User: The target is a MoaD/ThiS family protein from Bacillota.

Target sequence: MEPIKVSVRGHVIKYFPGEQERFEFVSEGPISILDMLKALSVDPLLIMMVNVNGVKQPKTAMLQPGDDVLLFSPPAGG

Starting binder: DYEEFNKMQTQIMRRIRDAIKNGEPDDDIEKLFRKLAKKFFKKLKKRGISKELRDFYFDAFVDDLRIIAPKKLFEKLLKSLKEVKKEVEN

A model of the two together, with the target as the first chain:
């Protein structure tokens, strides 16, 4: 299975295992962003913005193997 | 800076999630949420936070409400959030 490529940016990095800014997540098929975060033991309420393949998505969106996911908060330019 | 407001937003939503988990009545949850959301957005406006960033936090609340609340309660809380935004923007 092609991995999901996860990027984490900003202060939320510290909530992820090993404080990794980039890592791969392997799933045996489609998985929701919520279920991925649950598997990583990350409270989804800590994440404010999700981009999937460069497009903003709600935290309920489904991910496919090989997707690029960006997790962060808040956007620049505040 | 933004970490402070992000933390506050998360704390509000964790409290609402706990109220739902504890079986509190929908009307009590709505009253609590409206109070906390109003305080949050008034604080953002008082601190000079841009309308764009205030709209970002509005969207963040909507996303969080969608994942923690059953559909009927979500619709109730979304309505309250829209009313709070309108009230604070005046």
């Amino acid at each position: 299975m092609e991995p999901i490529k996860v990027s984490v940016r900003g202060h939320v990095i510290k909530y992820f295992p090993g404080e990794q800014e980039r890592f791969e997540f392997v799933s045996e098929g489609p998985i929701s962003i919520l279920d991925m975060l649950k598997a990583l033991s990350v409270d989804p309420l800590l994440i404010m913005m999700v981009n999937v393949n460069g497009v903003k998505q709600p935290k309920t969106a489904m991910l496919q193997p090989g997707d690029d996911v960006l997790l962060f908060s808040p956007p620049a330019g505040g | 800076d933004y970490e402070e407001f992000n933390k506050m937003q998360t704390q509000i939503m964790r409290r609402i999630r706990d109220a739902i988990k504890n079986g509190e009545p929908d009307d009590d949850i709505e009253k609590l949420f409206r109070k906390l959301a109003k305080k949050f957005f008034k604080k953002l406006k008082k601190r000079g936070i841009s309308k764009e960033l205030r709209d970002f936090y509005f969207d963040a609340f909507v996303d969080d409400l969608r994942i923690i609340a059953p559909k009927k309660l979500f619709e109730k809380l979304l309505k309250s959030l829209k009313e709070v935004k309108k009230e604070v923007e005046n």

Every structure and outcome here is a model's prediction, not an experimental finding.

With the starting binder as the template, would the p.Thr10Val variant be expected to outcompete it for the target?

Model: Plausibly not; the predictions look evenly matched. Thr10, in the binder's first helix, hydrogen-bonds to the backbone of target Leu45 and rests against Leu45 and Leu46. Valine has a similar shape but no hydroxyl, and keeps only the Leu46 contact. Binder Asn6 also loses its hydrogen bond to target His11. The contacts do not explain why these losses cost so little. The template stays.

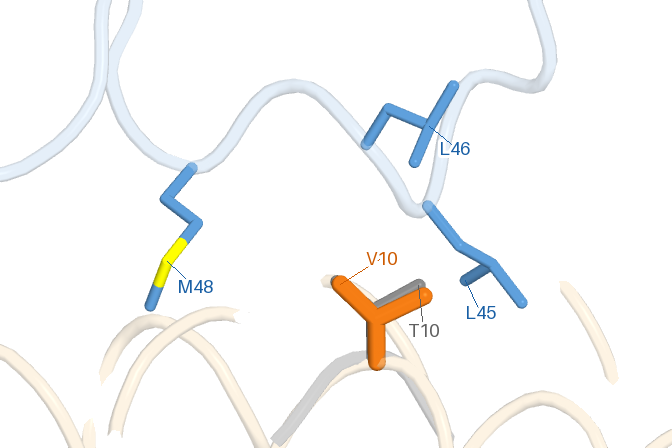
The p.Thr10Val site, with the old side chain in gray, the new one in orange and target Leu45, Leu46 and Met48 in blue. Throughout, dashed lines are the polar contacts of just the one model drawn; a bond that most other predictions lack is treated as absent in the text.

User: Is predicted binding preserved, improved or reduced following p.Asp64Pro?

Model: Greatly reduced, by prediction. Asp64, in the binder's third helix, touches target Leu45 and forms a salt bridge with Lys59. The proline variant cannot be placed reliably on the target, so its contacts are unknown. Proline lacks the backbone hydrogen that a helix relies on, and probably distorts this one. The substitution is dropped.

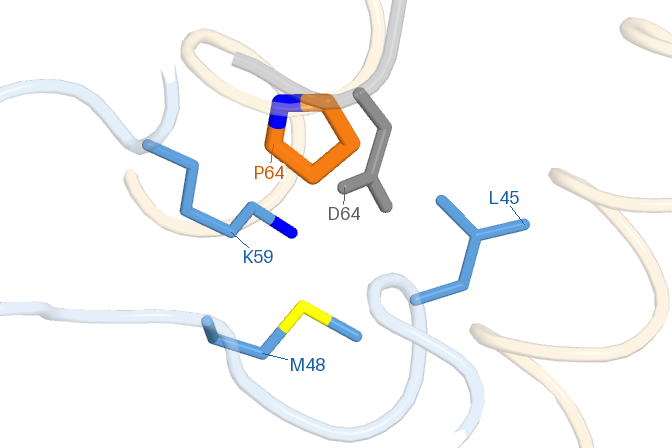
The p.Asp64Pro site with target Leu45, Met48 and Lys59.

User: Any predicted binding penalty from p.Arg14His?

Model: Yes, a computed penalty. Arg14, in the binder's first helix, forms a salt bridge with target Asp43. Histidine, shorter and mostly neutral, hydrogen-bonds to Asp43 instead and leans on target Leu45. Binder Glu3 also lets go of target His11 and Lys14, and binder Asn6 loses its hydrogen bond to His11. The missing charge pair and these wider losses may both contribute. The template keeps Arg14.

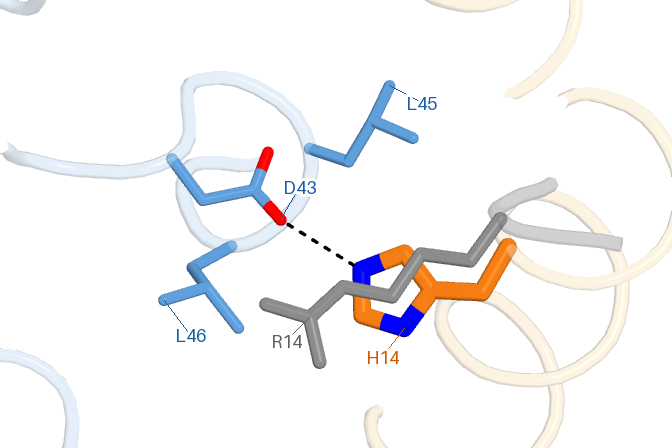
The p.Arg14His site with target Asp43, Leu45 and Leu46.

User: If a variant with p.Glu3Asn and p.Ile67Asp were made, would it be expected to lose grip on the target?

Model: Yes, its modelled grip loosens. In the binder's first helix, Glu3 touches target His11 and pairs with Lys14; neutral asparagine turns instead to target Ala76 and hydrogen-bonds to the backbone of Pro75. In the third helix, binder Ile67 lies against target Leu34 and Lys59, whereas aspartate keeps only Leu34. Losing a salt bridge or setting a charge against leucine could each hurt, but their effects are not separated. Neither substitution is kept.

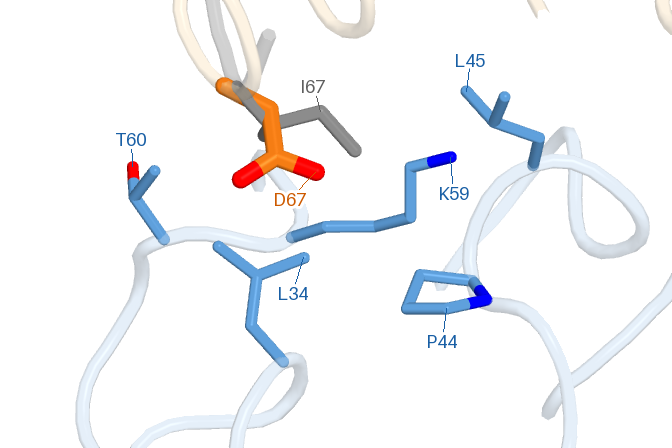
The p.Ile67Asp site with target Leu34, Pro44, Leu45, Lys59 and Thr60.

User: Summarise the predicted binding consequence of p.Asp63Trp.

Model: Reduced binding is predicted. Asp63, in the binder's third helix, sits against target Pro58. Tryptophan keeps that contact and reaches target Thr60 too, so touching more is not enough. A small acidic side chain may suit the surroundings of positively charged target Lys59 better than a bulky ring does. The template is unchanged.

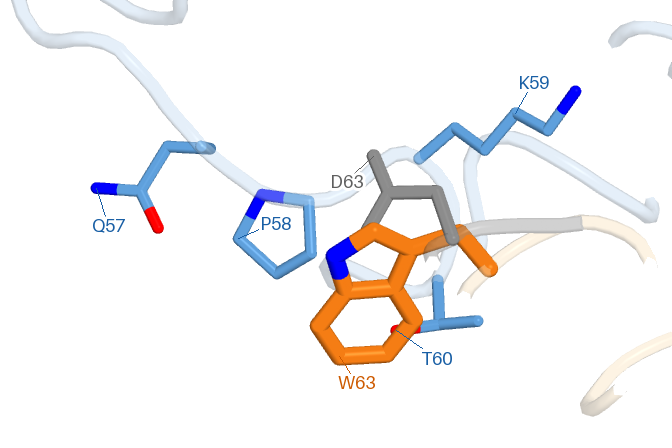
The p.Asp63Trp site with target Gln57, Pro58, Lys59 and Thr60.

User: I need a binder predicted to be at least as good as the template. Does p.Asn6Asp clear that bar?

Model: Yes, and it is predicted to surpass it. Asn6, in the binder's first helix, hydrogen-bonds to target His11 and touches Met48 and Pro74. Aspartate hydrogen-bonds to both His11 and Ser73 of the target, and nestles against His11 and Met48. Its carboxylate is a strong hydrogen-bond acceptor, which probably suits this polar spot. Elsewhere, binder Tyr2 gains target Ala76 and binder Leu53 gains target Pro75, while binder Phe56 leaves Met48. This variant becomes the template.

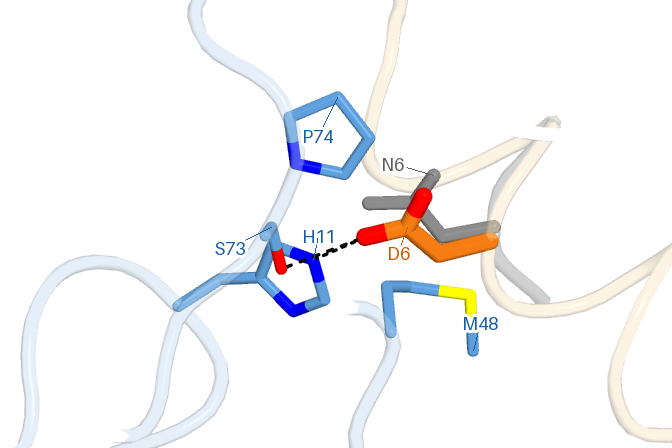
The p.Asn6Asp site with target His11, Met48, Ser73 and Pro74.

User: Would a variant with p.Leu53Ile and p.Asp64Met be expected to outcompete this template?

Model: Yes, the prediction is that it would. Both positions lie in the binder's third helix. Leu53 contacts target Pro75 and Gly77, while isoleucine only grazes Pro74. Methionine at 64 gives up the salt bridge to target Lys59, keeps Leu45 and adds Met48. Meanwhile, binder Asp63 takes over the pairing with Lys59, and binder Tyr2 gains target Pro74. Covering a hydrophobic patch while a neighbour looks after the lysine is a plausible benefit, though neither substitution can be credited alone. Both enter the template.

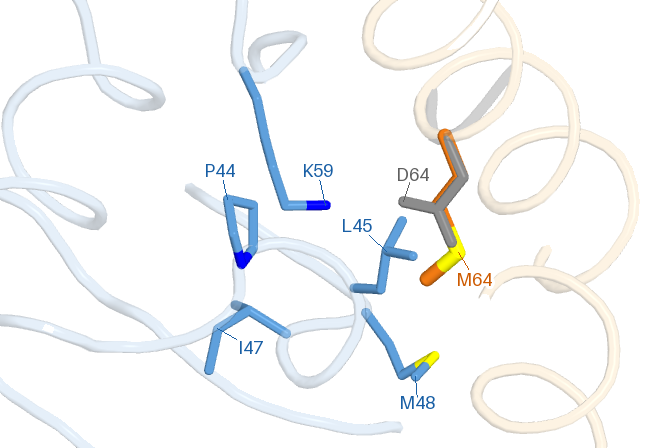
The p.Asp64Met site with target Pro44, Leu45, Ile47, Met48 and Lys59.

User: Does p.Asp6Ser preserve, improve or reduce modelled binding?

Model: Modelled binding is reduced. Serine still hydrogen-bonds to target His11 and touches His11 and Met48, but the bond to target Ser73 disappears. Binder Arg66 also slips off target Thr60. Asparagine and serine both lack the Ser73 bond and both trail aspartate, which suggests that this bond, the negative charge or both matter. Asp6 stays.

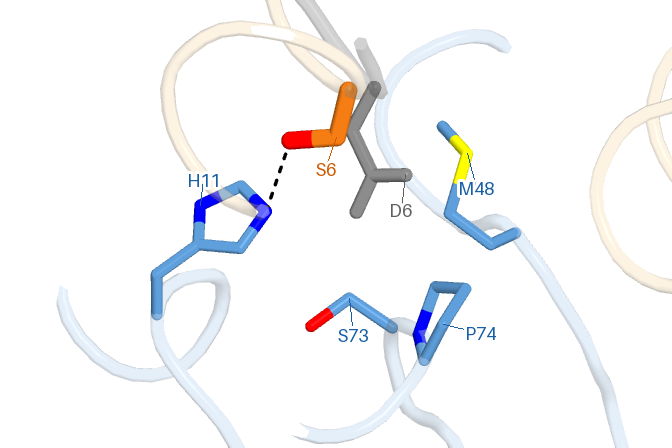
The p.Asp6Ser site with target His11, Met48, Ser73 and Pro74.

User: Any computed binding penalty from p.Gln9Leu?

Model: None; it is a predicted bonus. At this position in the binder's first helix, glutamine and leucine both lie against target Met48. Leucine offers a wholly nonpolar surface in place of an amide, probably a better match for methionine. Binder Phe56 also gains contact with target Phe72 and Ser73. Leu9 joins the template.

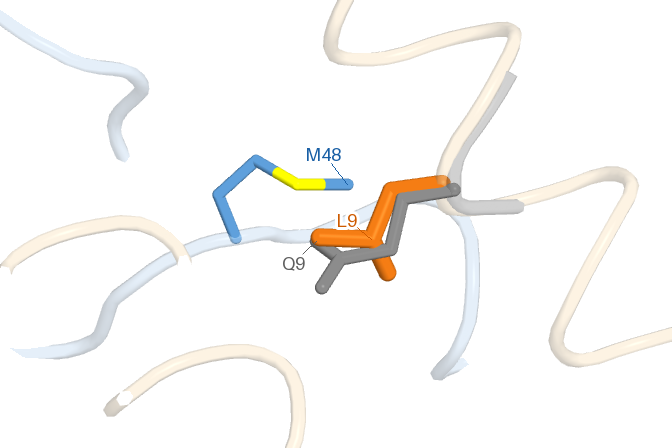
The p.Gln9Leu site with target Met48.

User: Would a variant with p.Asp63Asn and p.Arg66Tyr be expected to lose grip?

Model: Yes, its predicted grip loosens sharply. In this template, binder Asp63 rests against target Pro58 and Lys59, holding the lysine by a salt bridge and a hydrogen bond to its backbone. Asparagine merely brushes target Gln57, Pro58 and Lys59. One turn along the third helix, binder Arg66 hardly reaches target Thr60, whereas tyrosine settles against it. Losing the acid that holds Lys59 is a likely cause, although the tyrosine may share the blame. Neither is carried forward.

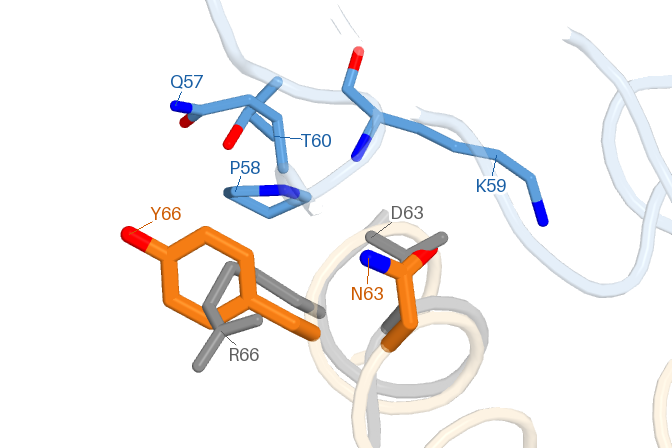
The p.Asp63Asn and p.Arg66Tyr sites with target Gln57, Pro58, Lys59 and Thr60.

User: Summarise what p.Ile68Val does to predicted binding.

Model: Predicted binding is essentially unaltered. Ile68, in the binder's third helix, touches target Leu45, and so does the slightly smaller valine. Binder Ile67 also picks up Leu45, and binder Tyr2 picks up target Ala76. Either branched hydrophobic side chain seems adequate here. The template retains Ile68.

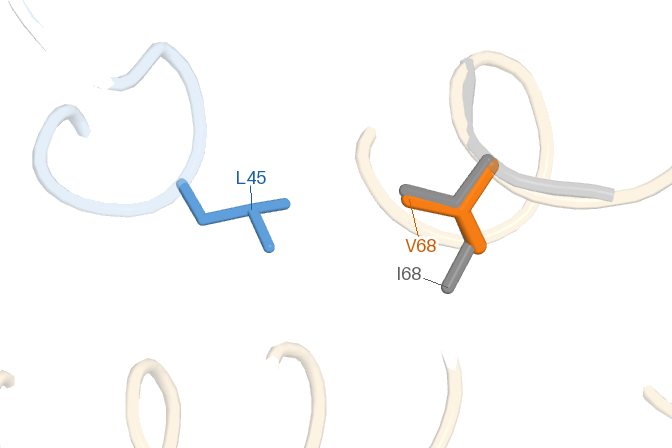
The p.Ile68Val site with target Leu45.

User: I need predicted binding that at least matches the template's. Does p.Ala60Glu clear that bar?

Model: No, it is predicted to fall far short. Ala60, in the binder's third helix, sits against target Met48. Glutamate keeps that contact and adds salt bridges to target Lys56 and Lys59. However, binder Ile53 loses target Pro74, and binder Phe56 loses target Phe72 and Ser73. The larger side chain may disturb a close fit, costing more than the charge pairs return. Ala60 stays.

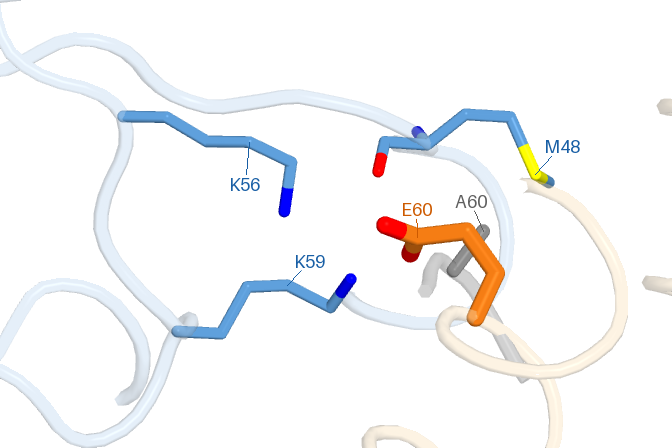
The p.Ala60Glu site with target Met48, Lys56 and Lys59.

User: Would the p.Ala60Val variant be expected to outcompete the template?

Model: No, it is predicted to lose by a wide margin. Valine still meets target Met48, but binder Leu9 loses that residue, and binder Tyr2 and Ile53 both lose target Pro74. Since charged and nonpolar replacements both fare badly, limited room is the likeliest shared explanation. The template is unchanged.

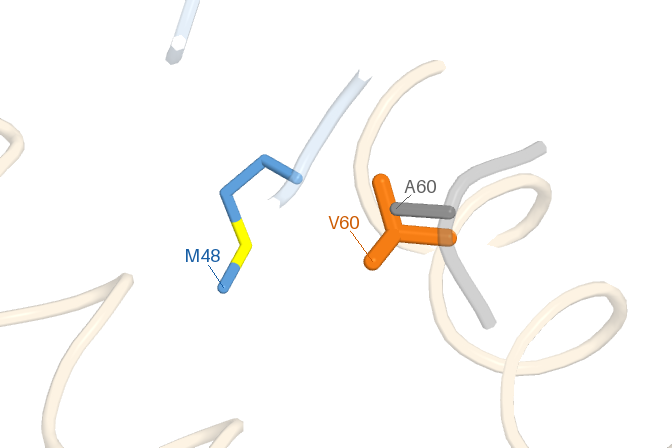
The p.Ala60Val site with target Met48.

User: Is computed binding preserved, improved or reduced following p.Glu52Asp?

Model: Preserved, according to the prediction. Glu52, in the binder's third helix, only skims target Gly78, and the shorter aspartate makes no lasting contact with the target. With the charge retained and so little contact at stake, there is presumably little to lose. The template keeps Glu52.

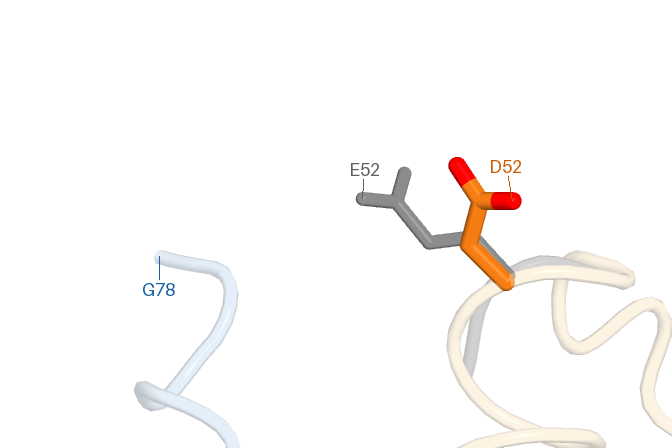
The p.Glu52Asp site with target Gly78.

User: Any predicted binding penalty from p.Thr10Trp together with p.Ile53Met?

Model: Yes, a large penalty is predicted. Tryptophan at binder position 10 still touches target Leu45 and Leu46, but trades threonine's hydrogen bond to the Leu45 backbone for one to target Asp43. Binder Arg14 loses its salt bridge to Asp43, and binder Phe56 loses target Phe72 and Ser73. Methionine at 53 contacts target Pro74, as isoleucine does. Crowding by the big ring is a reasonable suspicion, but the pair leaves it unproven. Both are dropped.

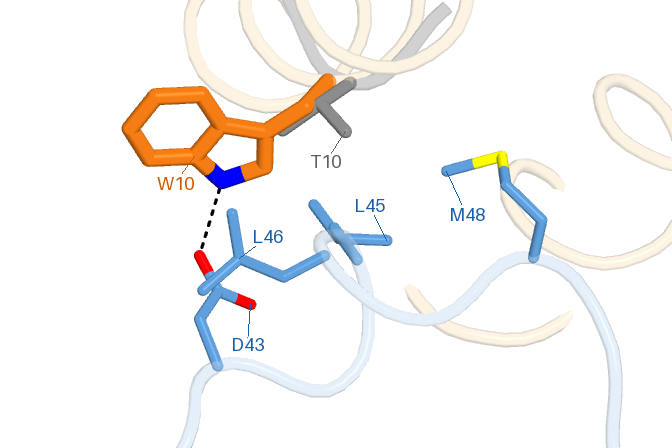
The p.Thr10Trp site with target Asp43, Leu45, Leu46 and Met48.

User: If a variant with p.Arg14Met and p.Tyr57Phe were made, would it be expected to lose grip?

Model: Yes, its computed grip loosens. Methionine cannot replace the salt bridge from binder Arg14 to target Asp43, and makes only glancing contact with Asp43, Leu45 and Leu46. In the third helix, binder Tyr57 spans target Met48 and Pro74, while phenylalanine keeps only Pro74. The result agrees with p.Arg14His in suggesting that the positive charge matters, though losing the tyrosine hydroxyl may also count. The template stays.

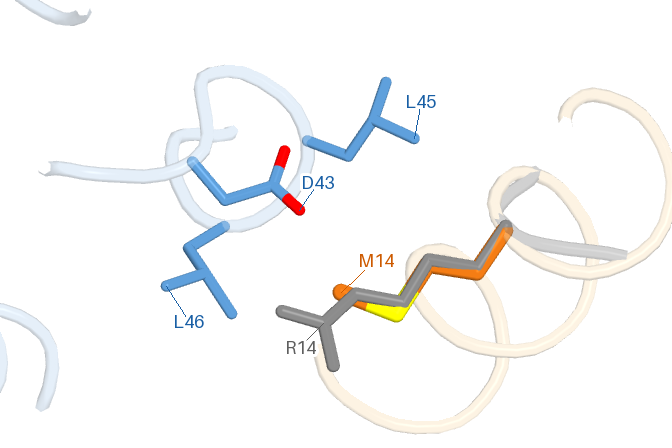
The p.Arg14Met site with target Asp43, Leu45 and Leu46.

User: Which design comes out best overall?

Model: The template carrying p.Asn6Asp, p.Gln9Leu, p.Leu53Ile and p.Asp64Met. It is predicted to bind far better than the starting binder, and its interface is modelled with confidence.

Final binder: DYEEFDKMLTQIMRRIRDAIKNGEPDDDIEKLFRKLAKKFFKKLKKRGISKEIRDFYFDAFVDMLRIIAPKKLFEKLLKSLKEVKKEVEN

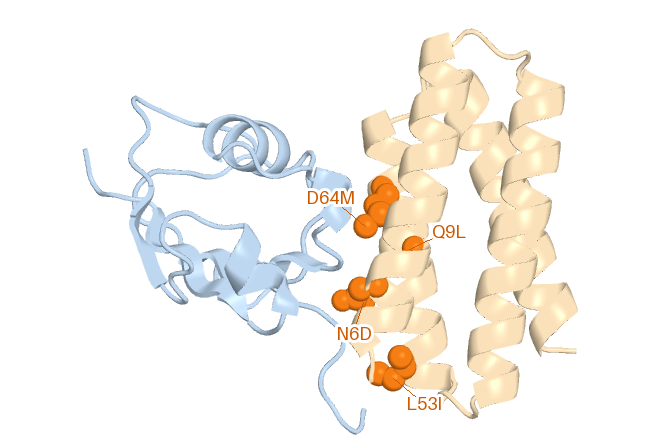
The whole final complex, with the target in pale blue, the binder in pale orange and the side chains that differ from the start as orange spheres.

User: What does this target want from a binder?

Model: The predictions favor nonpolar cover for target Leu45 and Met48, supplied by binder Leu9, Met13, Met64 and isoleucine or valine at 68. The binder's aromatic Tyr2, Phe56 and Tyr57, along with Ile53, extend that cover to target Pro74, while binder Ile67 meets target Leu34.

Around this core they favor matched polar partners: binder Asp6 for target His11 and Ser73, binder Arg14 for target Asp43, and binder Asp63 for target Lys59. Binder Glu3, Arg17 and Asp59 also form salt bridges, though no variant isolates their worth.

They favor keeping binder position 60 as small as alanine, and position 10 about the size of threonine or valine. They argue against proline at 64, bulk at 63 and probably at 10, and removing the charges at 6, 14 or 63. Even new salt bridges appear a poor trade when the surrounding packing is lost.